Target, the flagellar biosynthesis protein FlgE from a Gammaproteobacteria bacterium (possibly a single domain): MAITPITGTALKGIQRGMQGIHRNAAEIASQGQAGTALPTKDAVRAMVELHQNTLMTTSSLTVFKAADQMIGSLLDIKA

Starting design, a 79-residue minibinder: SLMKILLEKLKLIVEHLKEVFETQKKRKGKEAKEILEVIKKNFEELKQDFEIVKKHVDDEDKELVEEIEEEIKELEEEI

Modelled complex:
């Protein structure tokens, strides 16, 4: 059960996405703590990046699960 | 609010991490261990982000915070 190129790429996507989310969360919390109700240019950017990074993370997790299931099915066939 | 959006993203990611962890925990071998290491690292980053978000949560979102805390605790016990 070797890590395939697809599962390896998915794992990198998860890690990269979570790193971005960590940065975005810190940025958004900092601006929310400032107490302004109006979004700043940096807050809008952080929200867009948060959405993109979340999509990368969740899509990568979904791809990983699909690829892992295909590998498991191939192993069952050989058994 | 931005904090609610962050909470929803974090909850979704925790659920995906838990699913991957449970499938890989049932498998033995070096690949499963490597995958679990990636999941653990992303889980630690998620916990840090969750702690930041908790500081800014309204009463409306406390039930969601409790759900995420429970999921985090469950995954911690499995690790």

The site was largely helical, running along target residues 11–33 and 43–68, and mixed nonpolar side chains such as M18, L50, L61 and F64 with polar ones such as H22, K65 and D68. The binder met it with two helices and adjoining loops. Nothing was measured in the laboratory: all structures were computed, and every effect was judged from the predicted interface. Substitutions always refer to the binder, and the starting design was the initial running best.

Step 1 combined V20I and R27E, which underperformed the running best in silico. In the binder's first helix, V20 had rested against the target's L61, F64 and K65, while R27, in the following loop, had formed a salt bridge with the target's D68. The variant had no reliable pose. Glutamate could be repelled by D68, although the bulkier isoleucine may also have contributed.

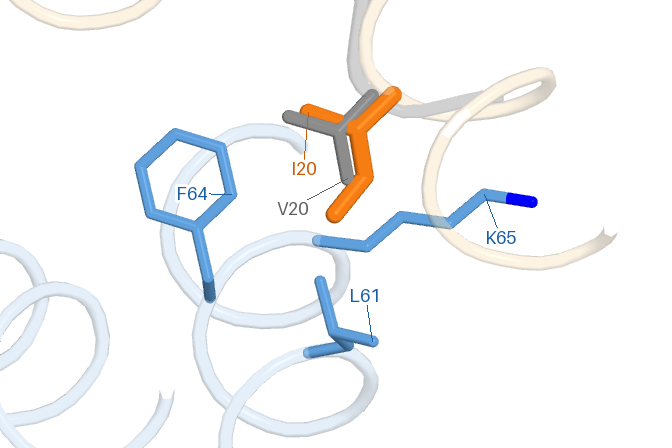
V20I beside target L61, F64 and K65, with the old side chain gray, the new one orange and target residues blue. Here and below, any dashes link polar atoms that lie close in one sampled model; the discussion ignores those that don't recur across predictions.

In step 2, V20E with L46I underperformed by a wide margin, and its placement was uncertain. Glutamate brought a charge to the largely nonpolar contact made by V20, a plausible cost. L46, in the second helix, had only grazed the target's M18, but its share could not be separated.

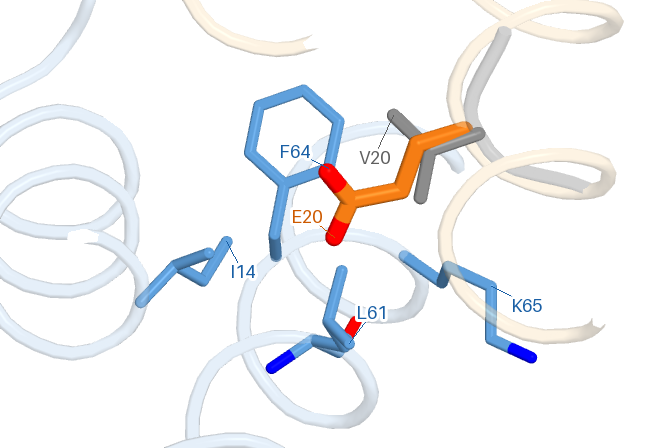
V20E, overlaid on the earlier pose, with target I14, L61, F64 and K65.

R27M, alone in step 3, underperformed severely and left no dependable model of the complex. Methionine is long and flexible like arginine but uncharged, suggesting that the salt bridge to the target's D68 was important.

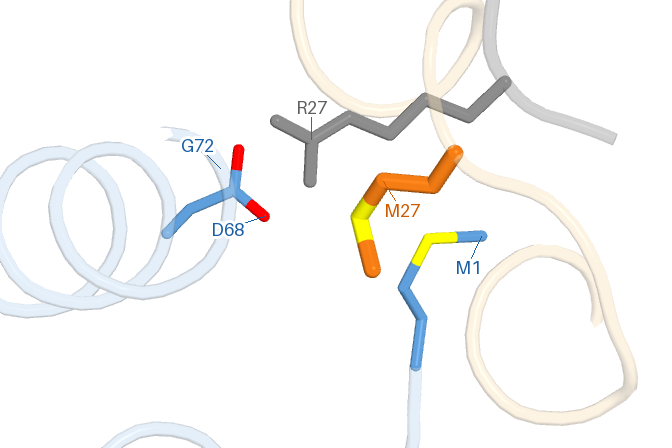
R27M, overlaid on the earlier pose, with target M1, D68 and G72.

Step 4 paired V20S with E45I and also underperformed heavily, with the pose unresolved. Small, polar serine would cover less of the target's L61 and F64 than valine had. In the second helix, E45 had only brushed the target's M18 and Q19, and the effect of isoleucine there remained unknown.

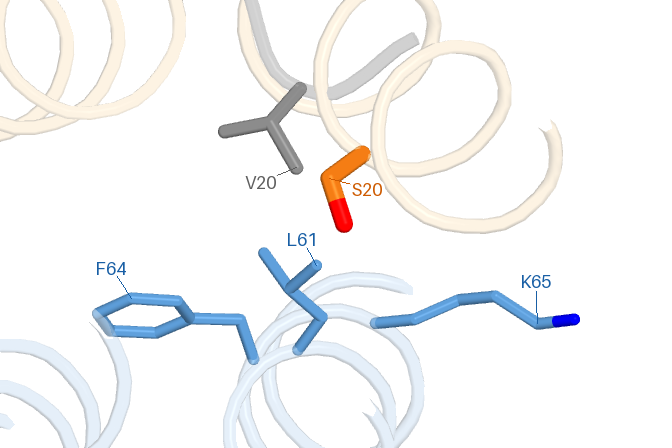
V20S with target L61, F64 and K65.

L17I and R27K, in step 5, performed on a par with the running best and were not retained. Isoleucine lay against the target's L61 as leucine had, and lysine preserved the salt bridge to D68. Binder N42 picked up the target's Q15, while binder M3 lost the target's A29. Positive charge, rather than arginine specifically, appeared to be what position 27 needed.

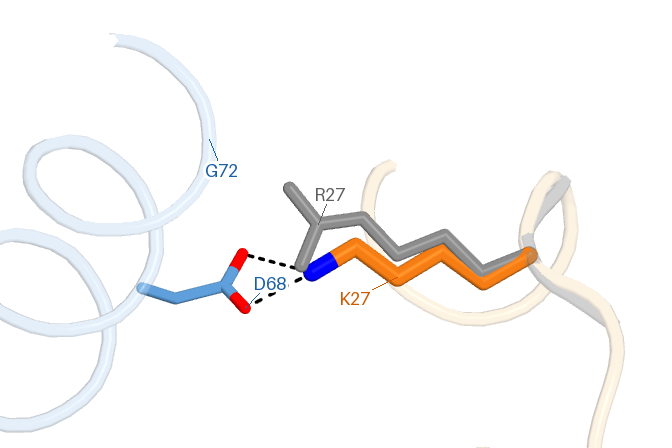
R27K with target D68 and G72.

Step 6 introduced V38W and D49W, which underperformed markedly. In the second helix, V38 had been in marginal contact with the target's L11, and D49 had hydrogen-bonded to the target's H22 while lying against H22 and A25. No credible pose emerged. Either tryptophan might have crowded the interface, and the one at 49 also removed a hydrogen-bond acceptor.

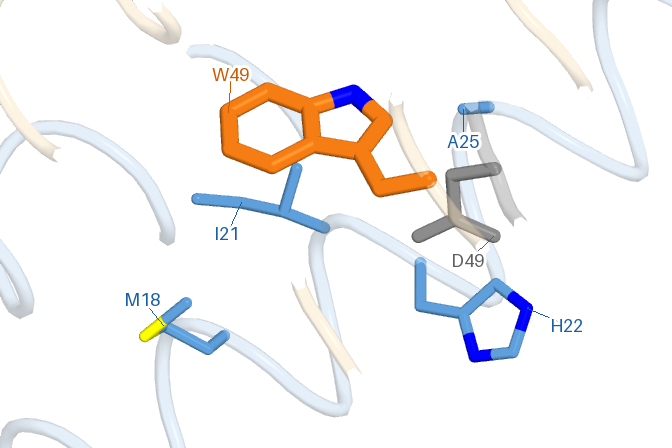
D49W with target M18, I21, H22 and A25.

For R27Y with D49I, in step 7, the result was underperformance and an uncertain binding geometry. Tyrosine could not form a salt bridge with the target's D68, nor could the isoleucine side chain hydrogen-bond to H22, so either loss might have been responsible.

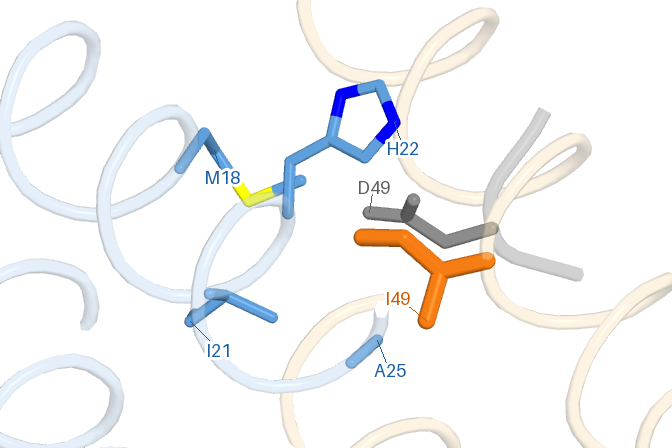
D49I with target M18, I21, H22 and A25.

Step 8, K9R with V20T, underperformed greatly and could not be placed with confidence. K9, in the first helix, had leaned on the target's T54; arginine kept its charge but added bulk. Threonine resembles valine in shape but would put a hydroxyl near the target's L61 and F64. Polarity at 20 was a possible cause, though never tested alone.

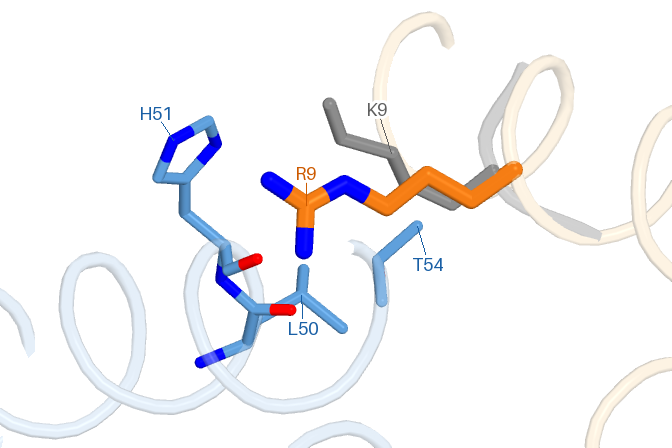
K9R, overlaid on the earlier pose, with target L50, H51 and T54.

The single substitution Q48F underperformed in step 9. Q48, in the second helix, had scarcely reached the target's H22, and the variant lacked a trustworthy pose. So slight an original contact did not explain the decline.

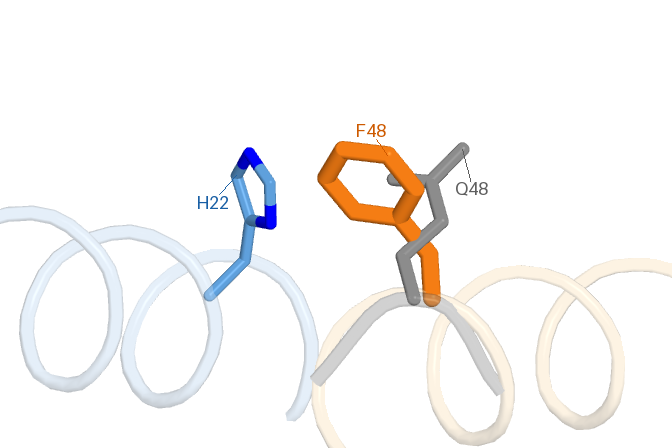
Q48F with target H22.

In step 10, I35T with E45L outperformed the running best in silico by a wide margin and replaced it. Both lay in the second helix. Threonine kept isoleucine's contacts with the target's L11 and F64, whereas L45 settled against the target's M18 and H22, where glutamate had only skimmed M18 and Q19. Leucine's nonpolar surface suits a methionine and a histidine ring, making it the likelier contributor, but neither substitution was isolated.

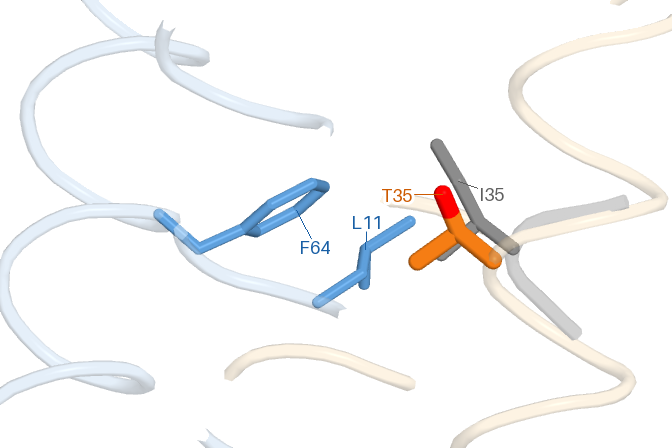
I35T with target L11 and F64.

Step 11 added K9E and R27F and underperformed sharply, without a reliable pose. In the new running best, K9 lay along the target's L50 and T54 and hydrogen-bonded to H51, while R27 supplemented its salt bridge with a hydrogen bond to the backbone of the target's D68. Glutamate reversed the charge at 9, and phenylalanine could supply neither polar interaction at 27.

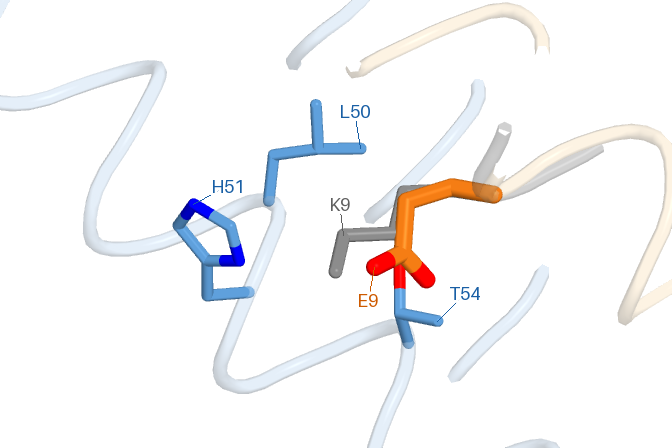
K9E, overlaid on the earlier pose, with target L50, H51 and T54.

I5T together with D49S underperformed in step 12. In the first helix, I5 had lightly touched the target's M47 and L50, and threonine grazed only L50. S49 kept the hydrogen bond to the target's H22 but no longer packed against H22 or A25. Binder N42, L45 and L46 gained contacts with target Q15, Q19 and M18, respectively, yet these apparently did not offset the two smaller side chains.

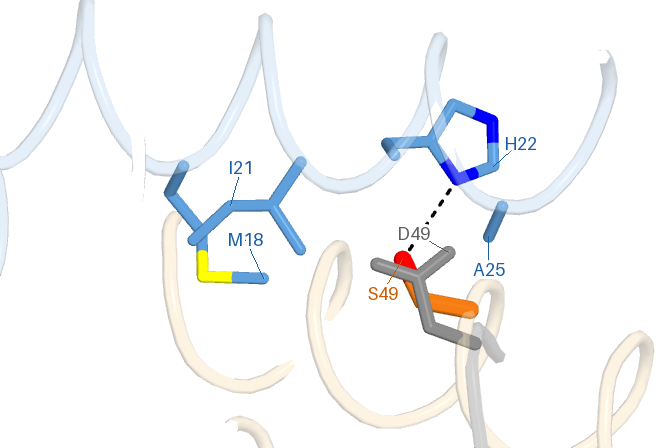
D49S with target M18, I21, H22 and A25.

Step 13 tested N42Q alone, which outperformed the running best and was carried forward. From the second helix, asparagine had contacted the target's I14 and M18; glutamine, one methylene longer, contacted Q15 and M18. Binder H56, in a loop, also gained the target's A29. The extra reach probably let the amide fit this partly polar patch better.

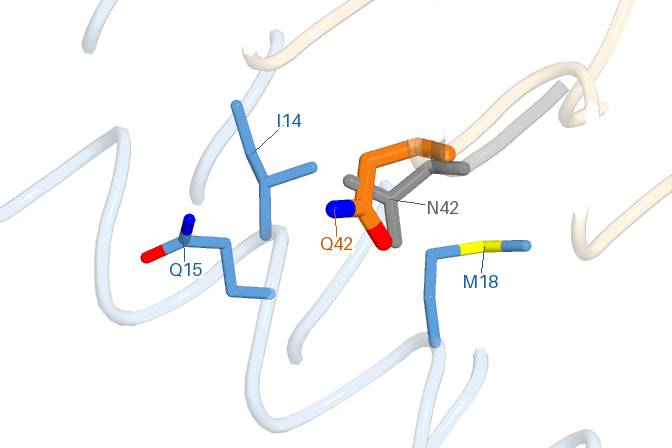
N42Q with target I14, Q15 and M18.

H16E with I52L, in step 14, made no appreciable difference and was set aside. In the first helix, H16 had packed against the target's T58 and L61 and hydrogen-bonded to K65. Glutamate kept L61 and formed a salt bridge with K65 but lost T58. In the second helix, I52 had hardly met the target's A25 and A29, whereas leucine sat against A26 and A29. Binder L46 also gained the target's M18. Gains and losses may have cancelled.

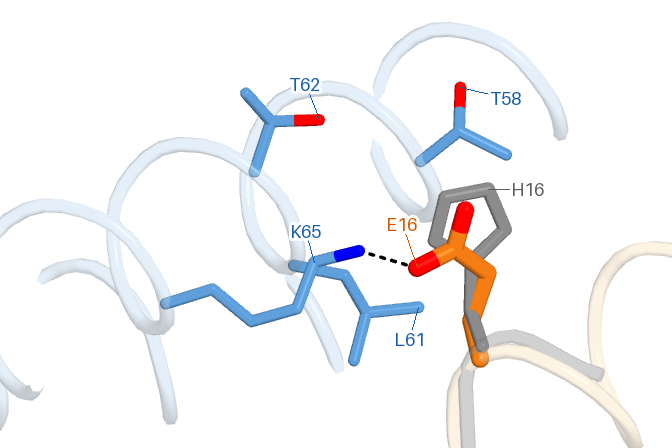
H16E with target T58, L61, T62 and K65.

In step 15, E19S with R27V underperformed substantially, leaving the pose in doubt. First-helix E19 had formed a salt bridge with the target's K65, and R27 had bridged to D68 while touching the target's I71. Both replacements were short and neutral, so the removal of two charge pairs was the probable cause.

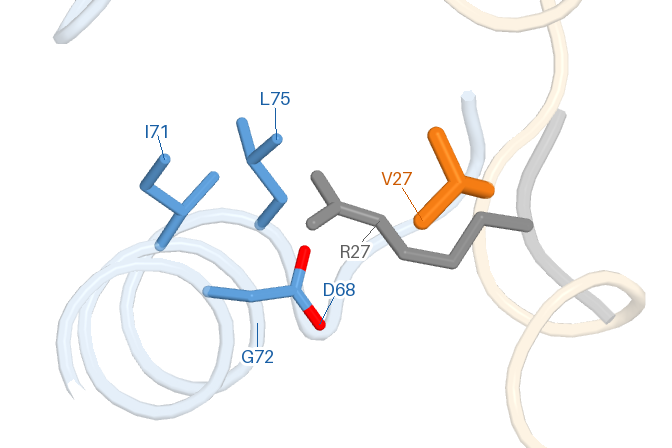
R27V, overlaid on the earlier pose, with target D68, I71, G72 and L75.

Step 16 combined M3I and I52L, outperformed the running best and was adopted. Near the start of the first helix, I3 only brushed the target's I28, against which methionine had packed, while L52 made firm contact with the target's A26. Binder L2, L6 and V53 gained target A43, I28 and A29, respectively, suggesting closer seating at this end. Because I52L had brought no net gain alongside H16E, the benefit could not be assigned to it alone.

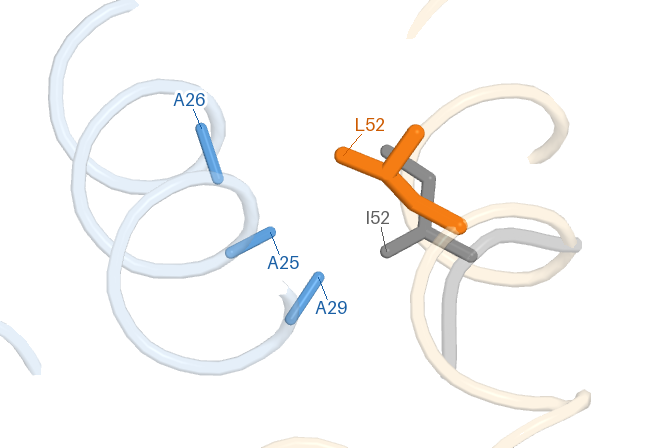
I52L with target A25, A26 and A29.

With H16E and Q48E, step 17 roughly matched the running best and was not kept. E16 again exchanged contact with the target's T58 for a salt bridge to K65, retaining L61. E48 lay against the target's H22, which glutamine had only grazed, while binder H56 lost the target's A29. The added charges gave no net advantage.

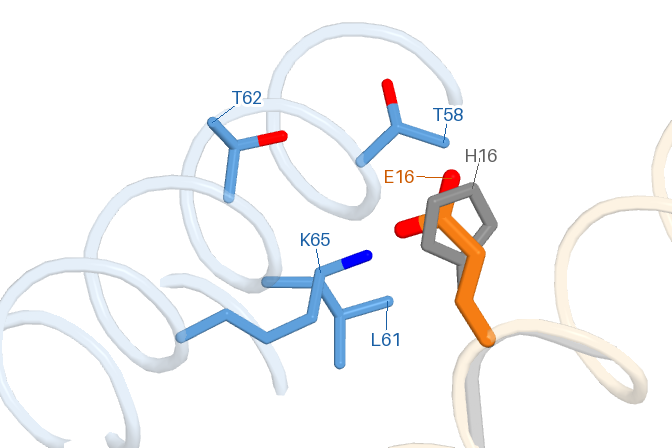
H16E with target T58, L61, T62 and K65.

The overall best was the design from step 16, carrying M3I, I35T, N42Q, E45L and I52L. It far outperformed the starting design in silico, and its interface was predicted with confidence.

Final design: SLIKILLEKLKLIVEHLKEVFETQKKRKGKEAKETLEVIKKQFELLKQDFELVKKHVDDEDKELVEEIEEEIKELEEEI

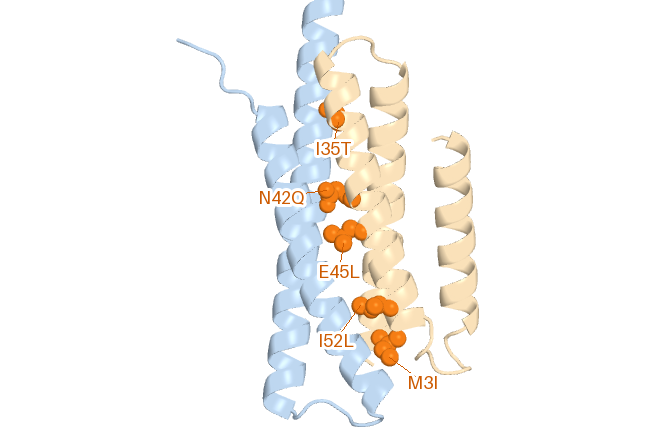
The final complex, with the target pale blue, the binder pale orange and side chains that differ from the start as orange spheres.

The predictions favored a broad nonpolar interface supported by specific polar pairs. Binder L2, L6, L12, I13, L17 and V20 covered a surface including the target's I28, L50, T58, M18, L61 and F64. A positive residue at binder position 27, facing the target's D68, was the clearest preference, with arginine or lysine accommodated. Binder E19 paired with the target's K65, Q24 hydrogen-bonded to D68, and D49 both hydrogen-bonded to and packed against H22. Along the second helix, the models favored glutamine at 42 and, as parts of paired substitutions, threonine at 35, leucine at 45 near the target's M18 and H22, and leucine at 52 against its A26. They disfavored neutral or acidic residues at 27 and phenylalanine at 48. On the weaker evidence of paired substitutions, they also argued against replacing K9, V20 or D49, or combining tryptophans at 38 and 49.